User: The target is cold-shock protein: MANGSVDFFNDTGGYGFISTEDADEDVFFHMEDIGGADLVEGTDIEFDIEQAPKGPRATNIVRA

The starting antibody Fv, numbered sequentially along each chain, is: VH: EVKLEESGGGLVQPGGSMKLSCAASGFPFRKNGMDWVRQSPEKGLEWVAEIMYKSRGYATNYAESVKGRFTISRDDSRSVVYLQMNNLKPEDTGIYYCTGVEHMYWGQGTTLTVSS VL: DIVLTQSPASLAVSLGQRATISCRASESLKLGSIIYLNWFQQKAGQPPKFLIYAASKRGSGVPARFSGSGSGTDFSLIIHPVEEDDTAVYFCQQTVSDEDTFGGGTKLEIK

Predicted starting complex, target first:
Amino acid sequence: MANGSVDFFNDTGGYGFISTEDADEDVFFHMEDIGGADLVEGTDIEFDIEQAPKGPRATNIVRA
Amino acid sequence: EVKLEESGGGLVQPGGSMKLSCAASGFPFRKNGMDWVRQSPEKGLEWVAEIMYKSRGYATNYAESVKGRFTISRDDSRSVVYLQMNNLKPEDTGIYYCTGVEHMYWGQGTTLTVSS
Amino acid sequence: DIVLTQSPASLAVSLGQRATISCRASESLKLGSIIYLNWFQQKAGQPPKFLIYAASKRGSGVPARFSGSGSGTDFSLIIHPVEEDDTAVYFCQQTVSDEDTFGGGTKLEIK
Repeated sequence: MANGSVDFFNDTGGYGFISTEDADEDVFFHMEDIGGADLVEGTDIEFDIEQAPKGPRATNIVRA
Repeated sequence: EVKLEESGGGLVQPGGSMKLSCAASGFPFRKNGMDWVRQSPEKGLEWVAEIMYKSRGYATNYAESVKGRFTISRDDSRSVVYLQMNNLKPEDTGIYYCTGVEHMYWGQGTTLTVSS
Repeated sequence: DIVLTQSPASLAVSLGQRATISCRASESLKLGSIIYLNWFQQKAGQPPKFLIYAASKRGSGVPARFSGSGSGTDFSLIIHPVEEDDTAVYFCQQTVSDEDTFGGGTKLEIK
């Protein structure tokens, strides 16, 4: 499990990026994958990182 | 609001060249790979090319049908993606879309017609 | 290349009924824990619209009457109940490989 925080979140588009020291770049996520109520920039999360064809992607996302 | 706006399409003779542009705004352009996808009545939607972002070395990939003739590039300071198309063939005729954020966003397209 | 074969090429469905659109891949679209199969809706005169990702997850703002299913190589887009606004061509797409290929499309009409 990696740790990080929401760096960017597009509420209308339903996606964002996670800032983490556990990766060399920000990690993409879909809002549907956190199953969440309101999400704001700076929200602390735990997640797994998978290397997808288009870059790192977060899975198994839970709020910290 | 995410905006992708393609330009540069038109009529060109076989063997000619054309350069398309896609102006992007409303999302973190530098964090995203970008793609070109074309559409024709004969072939439907056909992925053409992708360019990754800086931390992925700006890596590029091309559909086999355009390799060696098309070059995708990007200007991160202007948030623009380009498609240089050389040695154009009638088969390249179609509407060209710029796409971003894992194909979640599409521009309105610009039409290329390759005809003598 | 991974080939995506959609069926049927077209279908007509009565208002309020179920539409089922099939997409078959020539090889698995799973890499790690993620299935790289998207669905798009394209209405006449418009660019494609992002609908479903990861085979079954709805994009933001997509109505619950759209659902996707499948794993491995066989996938379905299900629209239930079908509404007038659903008249469109539907495309599947894979992004597991370096080439992001599309299916041939399925035209849905409301009869």

Model: All structures and binding outcomes here are computed predictions, not measurements.

User: The first mutant combines VH Met104 to Leu, VL Leu31 to Val and VL Tyr53 to Phe. What happens?

Model: VH Met104 lies against target Tyr15 and His30, VL Leu31 against target Pro53, and the framework residue VL Tyr53 against target His30 and Glu32. Predicted affinity falls sharply, so the starting design remains the baseline. The mutant cannot be placed reliably on the target, leaving no contacts to show which mutation is responsible.

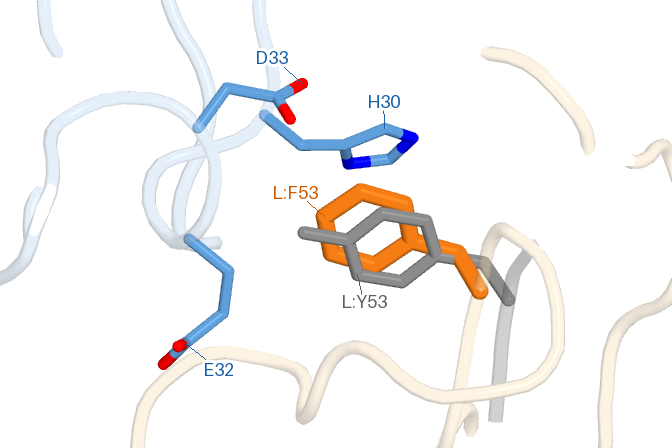
VL Tyr53 to Phe near target His30, Glu32 and Asp33, with the old side chain gray, the new one orange and target residues blue. These views use one predicted model apiece and draw its polar contacts as dashes; the text follows the consensus of the predictions, so the two can differ.

User: What about VL Ile34 to Leu with VL Ser60 to Thr?

Model: VL Ile34, in CDR-L1, rests on target Glu50, Arg57 and Thr59. VL Ser60, in CDR-L2, hydrogen-bonds to the target's Thr12 backbone and touches its Gly13. Predicted affinity holds steady, and neither mutation is kept. Leucine preserves isoleucine's contacts, while threonine only grazes the target loop, suggesting that the serine's hydrogen bond is dispensable.

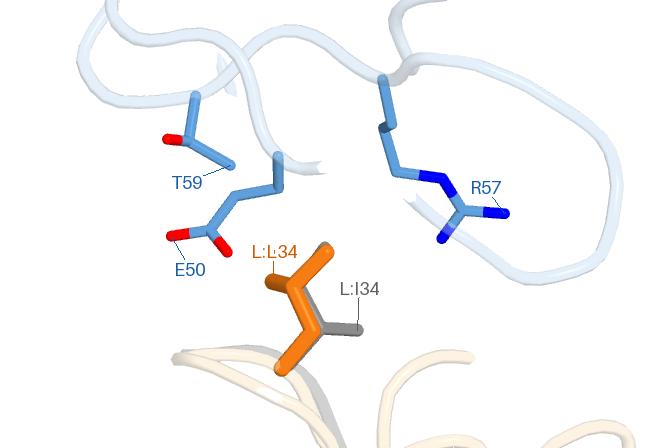
VL Ile34 to Leu beside target Glu50, Arg57 and Thr59.

User: And VH Phe27 to Val, VH Met52 to Glu and VL Ser60 to His?

Model: VH Phe27 brushes target Tyr15, VH Met52 leans on target Lys54, and VL Ser60 bonds to the target's Thr12 backbone. The modelled interface is about as good as before, so the baseline stays. Valine still brushes Tyr15, glutamate forms no salt bridge with Lys54, and histidine bonds to the target's Asp11 backbone. VH Arg56 also trades its salt bridge with target Glu25 for a backbone hydrogen bond to target Pro53. Gains and losses may cancel.

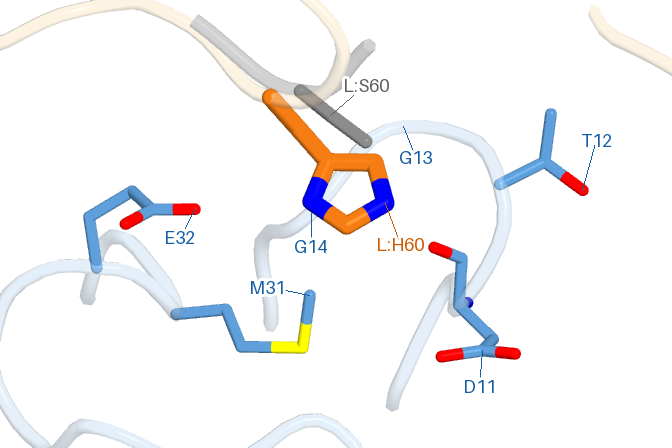
VL Ser60 to His with target Asp11, Thr12, Gly13, Gly14 and Met31.

User: How does VH Ser55 to Ala with VH His103 to Phe fare?

Model: VH Ser55, in CDR-H2, scarcely reaches target Glu25, and VH His103, in CDR-H3, scarcely reaches target Lys54. Predicted affinity rises, and this mutant becomes the baseline. Both new side chains settle against those same partners. Charged residues have hydrocarbon stems, which nonpolar groups may cover better, although neither mutation can be credited alone.

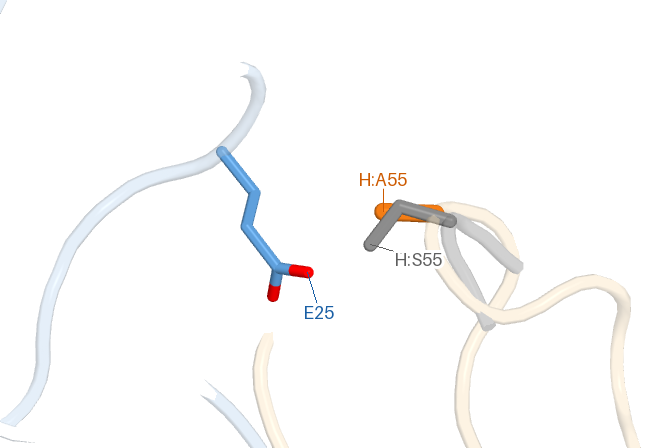
VH Ser55 to Ala next to target Glu25.

User: What follows from VH Tyr53 to Glu, VL Ile34 to Gln and VL Tyr53 to Asn?

Model: VH Tyr53 hydrogen-bonds to target Glu25, VL Ile34 covers target Glu50, Arg57 and Thr59, and VL Tyr53 meets target His30. The modelled interface deteriorates severely, and the mutant is dropped. No dependable binding arrangement emerges, so repulsion from target Glu25 and lost nonpolar contact are only possible explanations.

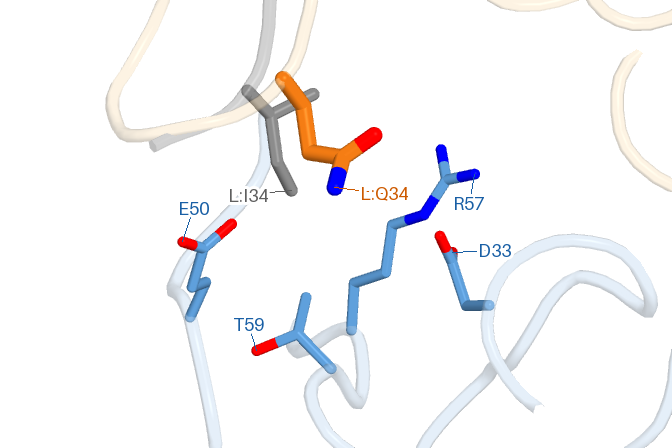
VL Ile34 to Gln near target Asp33, Glu50, Arg57 and Thr59.

User: What do VH Gly33 to Ala, VH Glu102 to Met and VL Tyr36 to His do together?

Model: VH Gly33 has no stable contact. VH Glu102 touches target Phe28 and Lys54 and forms a salt bridge with target Arg57, while VL Tyr36 sits on target Ala52 and Pro53. The modelled interface improves, and all three mutations join the baseline. Methionine lies against the glutamate's former partners without the salt bridge, alanine just reaches Lys54, and histidine makes only light contact. An uncharged chain may suit the Phe28 ring better, but its contribution is not isolated.

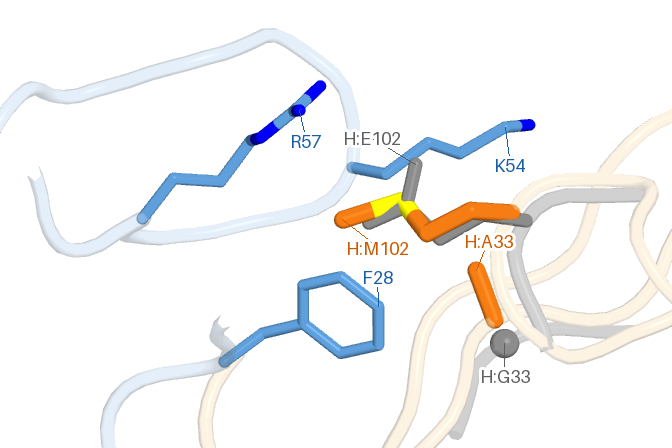
VH Glu102 to Met and VH Gly33 to Ala with target Phe28, Lys54 and Arg57.

User: What about VH Phe103 to Asn with VL Tyr53 to Met?

Model: VH Phe103 presses against target Lys54, and VL Tyr53 against target His30. Predicted affinity falls, and the baseline stands. Methionine keeps the His30 contact and adds target Phe28, but asparagine hardly reaches Lys54. Uncovering the lysine's stem is a plausible cost, as is removing the tyrosine.

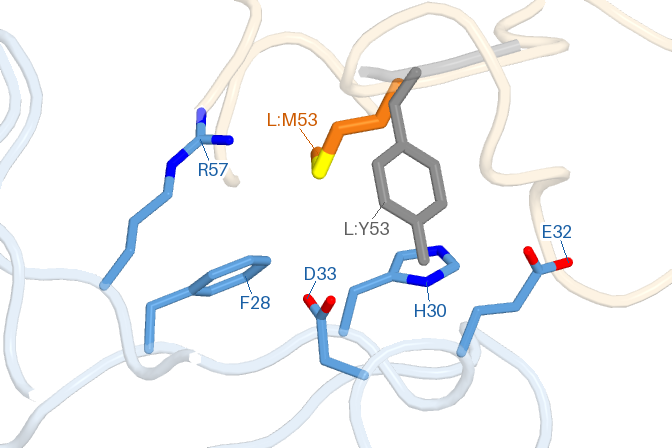
VL Tyr53 to Met among target Phe28, His30, Glu32 and Arg57.

User: And VL Tyr53 to Gln alone?

Model: This replaces the same tyrosine beside target His30. The modelled interface deteriorates, so tyrosine stays. Glutamine leaves His30 and hydrogen-bonds to target Arg57, a bond that apparently does not make up for the tyrosine's fit.

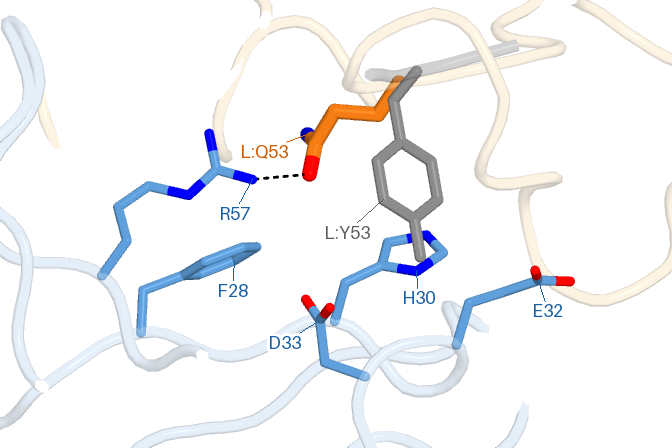
VL Tyr53 to Gln among target Phe28, His30, Glu32 and Arg57.

User: How about VL Ile34 to Glu with VL Val96 to Trp?

Model: VL Ile34 spans target Glu50, Arg57 and Thr59, while VL Val96, in CDR-L3, skims target Pro53. Predicted affinity falls, and both are discarded. Tryptophan adds no real contact. Glutamate gains a salt bridge to Arg57 but sits close to the negative Glu50, which loses a backbone hydrogen bond with VL Ser33. With opposite target charges side by side, a charged residue probably attracts one only at the price of repelling the other.

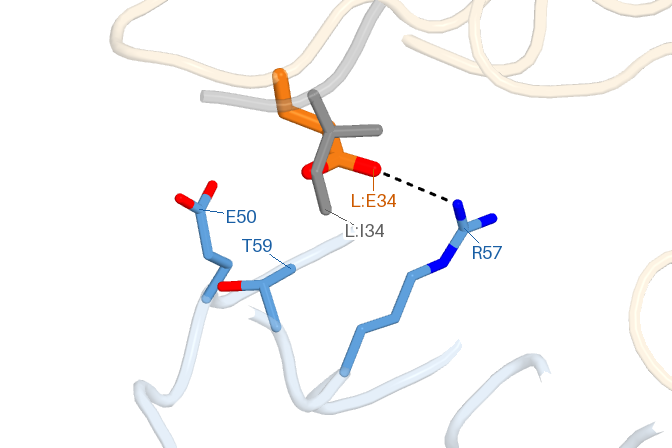
VL Ile34 to Glu facing target Glu50, Arg57 and Thr59.

User: What does VL Gly32 to Asn do?

Model: This CDR-L1 glycine makes only glancing contact with target Glu50. Predicted affinity is essentially unchanged, and the baseline keeps glycine. Asparagine merely brushes target Glu50 and Gln51, probably too lightly to matter.

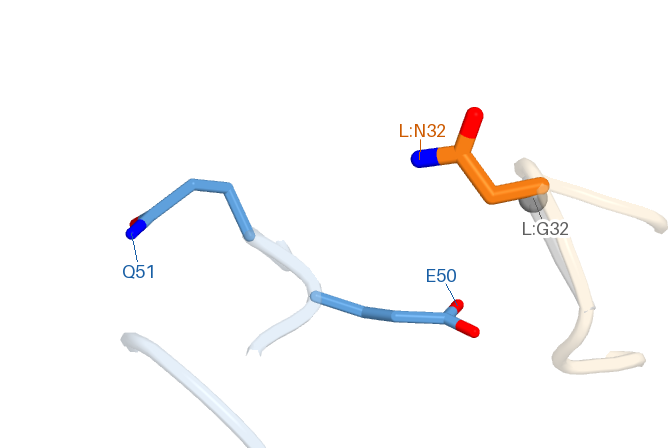
VL Gly32 to Asn near target Glu50 and Gln51.

User: And VH Val101 to Trp?

Model: The valine, in CDR-H3, rests against target Tyr15. Predicted affinity falls steeply, so valine stays. Tryptophan reaches across the target's aromatic patch of Phe8, Tyr15, Phe17 and Phe28, and these added contacts do not explain the loss. Its bulk may hinder the seating of the surrounding loops.

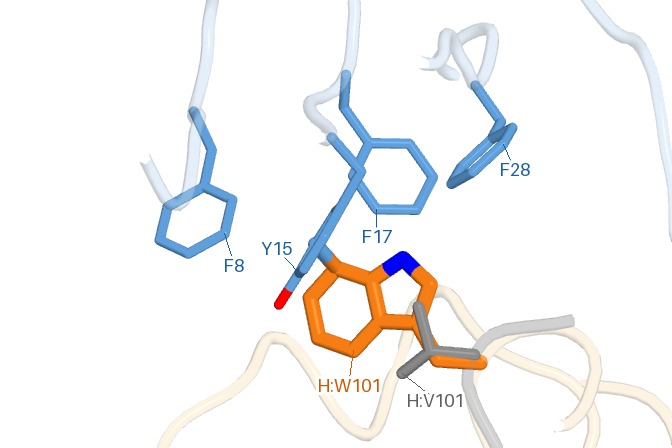
VH Val101 to Trp with target Phe8, Tyr15, Phe17 and Phe28.

User: What happens with VH Tyr53 to Trp?

Model: This CDR-H2 tyrosine both lies against target Glu25 and hydrogen-bonds to it. The modelled interface deteriorates greatly, and the mutation is dropped. Tryptophan keeps the bond but leans on target Lys54 instead. VH Ala55 loses its contact with Glu25, and VH Arg56 its bond to target Gln51, suggesting that the larger ring unsettles its neighbours.

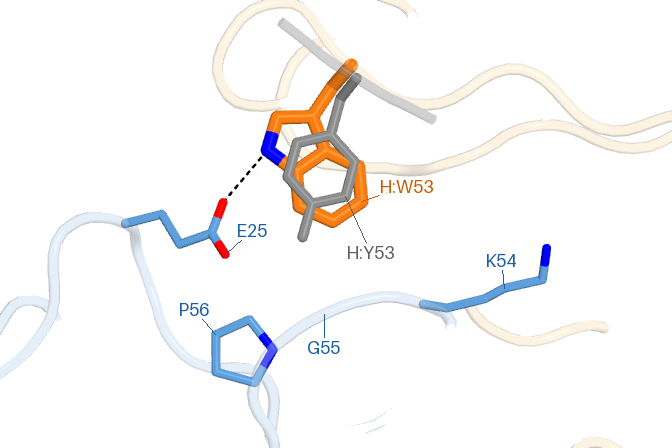
VH Tyr53 to Trp beside target Glu25, Lys54, Gly55 and Pro56.

User: What about VH Asn32 to Leu?

Model: The asparagine, in CDR-H1, only grazes target Phe17. Predicted affinity rises, and leucine enters the baseline. It sits against the Phe17 ring, so the likely gain comes from giving an exposed aromatic surface a nonpolar partner in place of a polar amide.

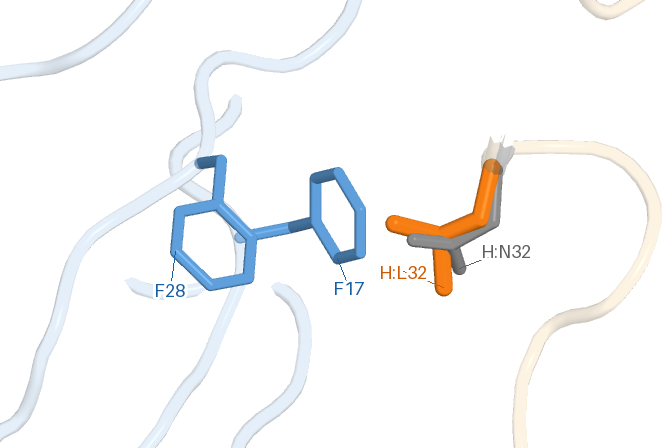
VH Asn32 to Leu near target Phe17 and Phe28.

User: How does VH Leu32 to Asn with VH Met52 to Leu fare?

Model: VH Leu32 covers target Phe17, and VH Met52 lies along target Lys54. Predicted affinity falls, leaving the baseline in place. Both contacts fade to a light touch. Undoing the previous gain probably explains at least part of the loss, and branched leucine may follow the lysine less well than flexible methionine.

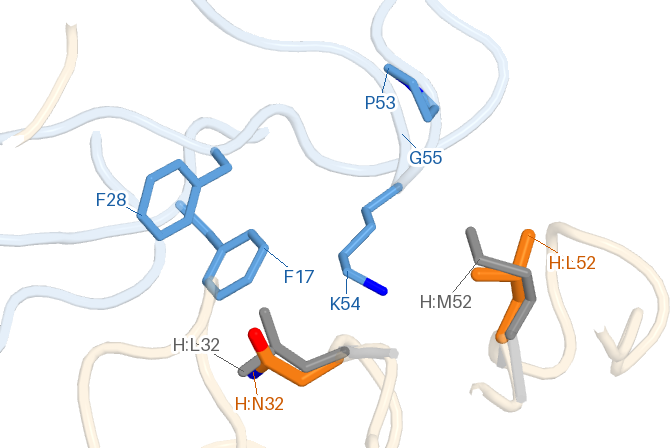
VH Met52 to Leu and VH Leu32 to Asn with target Phe17, Phe28, Pro53 and Lys54.

User: And VH Phe27 to Leu, VH Glu50 to Asp and VH Arg56 to Ile?

Model: VH Phe27 skims target Tyr15, and VH Glu50 pairs with target Lys54. VH Arg56 forms a salt bridge with target Glu25 and a hydrogen bond with target Gln51. The modelled interface deteriorates, and none is kept. Leucine and aspartate preserve the old contacts, but isoleucine loses both polar links, and VH Ala55 slips off Glu25. Removing the arginine is therefore the likeliest cause.

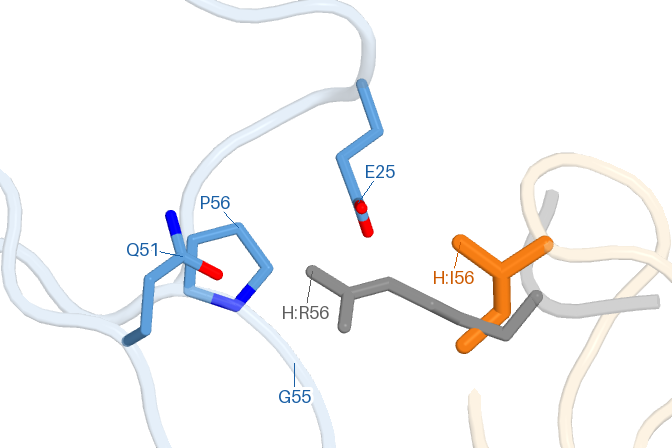
VH Arg56 to Ile near target Glu25, Gln51, Gly55 and Pro56.

User: What comes of VH Leu32 to Phe with VH Ala55 to Ser?

Model: VH Leu32 contacts target Phe17, and VH Ala55 contacts target Glu25. With this pair predicted affinity falls, so the baseline holds. Phenylalanine spreads over target Tyr15, Phe17 and Phe28, while serine hardly meets Glu25. VH Lys31 also loses its salt bridge to target Asp7, and VH Met104 its contact with Tyr15. Crowding by the ring, loss of the alanine or both could be responsible.

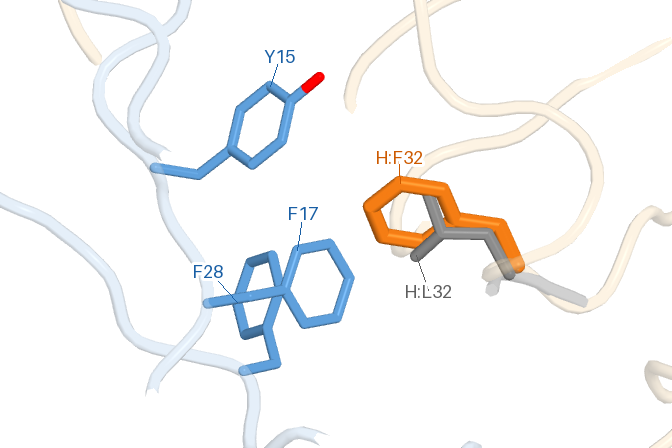
VH Leu32 to Phe facing target Tyr15, Phe17 and Phe28.

User: What about VH Lys31 to Ile, VH Met104 to Thr and VL Ser60 to Leu?

Model: VH Lys31 forms salt bridges with target Asp7 and Asp26 and touches target Phe17. VH Met104 meets target Tyr15, and VL Ser60 bonds to the target's Thr12 backbone. The modelled interface deteriorates sharply, and the mutant is set aside. Isoleucine retains only Phe17, threonine leaves Tyr15, and leucine lies on the Thr12 loop without a hydrogen bond. The lost salt bridges are probably costly, though their effect is not isolated.

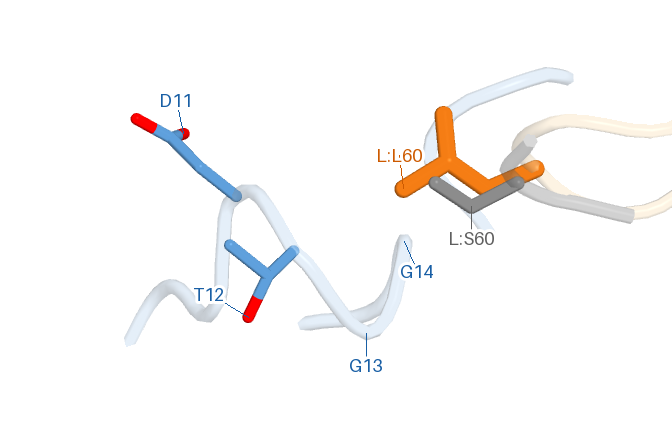
VL Ser60 to Leu beside target Asp11, Thr12, Gly13 and Gly14.

User: And VH Met104 to Trp with VL Thr95 to Met?

Model: VH Met104 rests on target Tyr15, and VL Thr95, in CDR-L3, brushes target Pro53. Predicted affinity falls, and neither is adopted. Tryptophan contacts target Gly14 and His30 instead of Tyr15. The new methionine reaches target Lys54, while VH Ala33 loses its contact there. The new contacts seem to displace more useful ones.

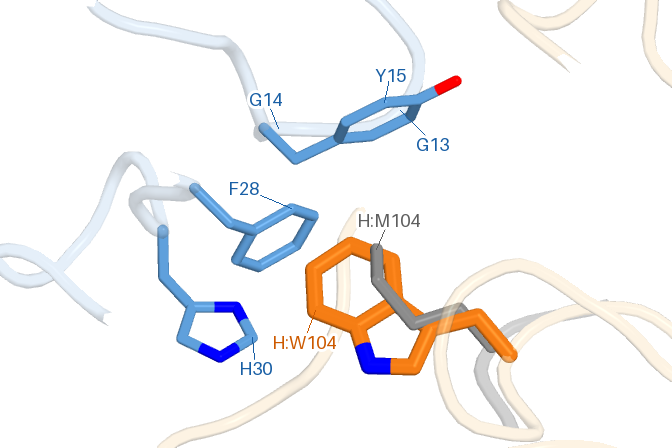
VH Met104 to Trp with target Gly14, Tyr15, Phe28 and His30.

User: Which design is best overall, and what does this target want from a binder?

Model: The best carries VH Asn32 to Leu, VH Gly33 to Ala, VH Ser55 to Ala, VH Glu102 to Met, VH His103 to Phe and VL Tyr36 to His. Its predicted affinity is far above the starting design's, and its interface is modelled with confidence.

Its sequence is: VH: EVKLEESGGGLVQPGGSMKLSCAASGFPFRKLAMDWVRQSPEKGLEWVAEIMYKARGYATNYAESVKGRFTISRDDSRSVVYLQMNNLKPEDTGIYYCTGVMFMYWGQGTTLTVSS VL: DIVLTQSPASLAVSLGQRATISCRASESLKLGSIIHLNWFQQKAGQPPKFLIYAASKRGSGVPARFSGSGSGTDFSLIIHPVEEDDTAVYFCQQTVSDEDTFGGGTKLEIK

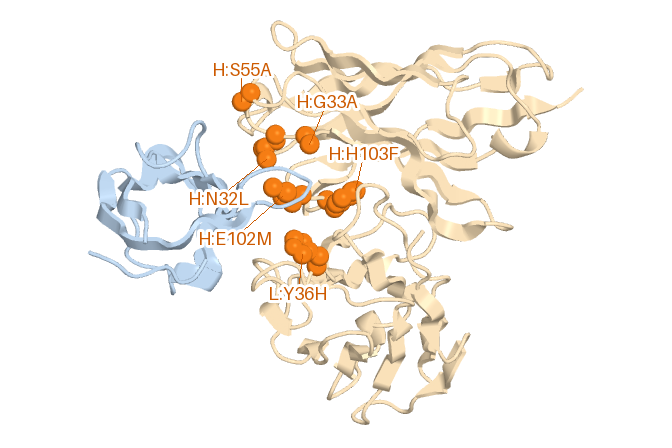
The final complex, with the target pale blue, the binder pale orange and side chains that differ from the start as orange spheres.

The predictions favor enclosing target Lys54, with acidic VH Asp35, VH Glu50 and VL Asp100 meeting its charge and nonpolar VH Ala33, Met52, Met102 and Phe103 lying around it. On the target's aromatic patch they favor moderately sized nonpolar side chains: VH Pro28, Leu32, Val101 and Met104. Of the retained mutations, only VH Leu32 shows its benefit in isolation.

Around these sites, the favored design keeps polar partners: VH Lys31 for target Asp7 and Asp26, VH Tyr53 and Arg56 for target Glu25, VL Ser33 for target Glu50, and VL Lys57 for target Asp33. Tyrosine is preferred at VL position 53 and isoleucine or leucine at VL position 34, while VL positions 32 and 60 tolerate some change.

The predictions argue most directly against tryptophan at VH positions 53 and 101 and glutamine at VL position 53. Combined mutants also caution against removing the charges of VH Lys31 or Arg56, or placing an acid beside target Glu50. Touching more of the target does not by itself raise predicted affinity.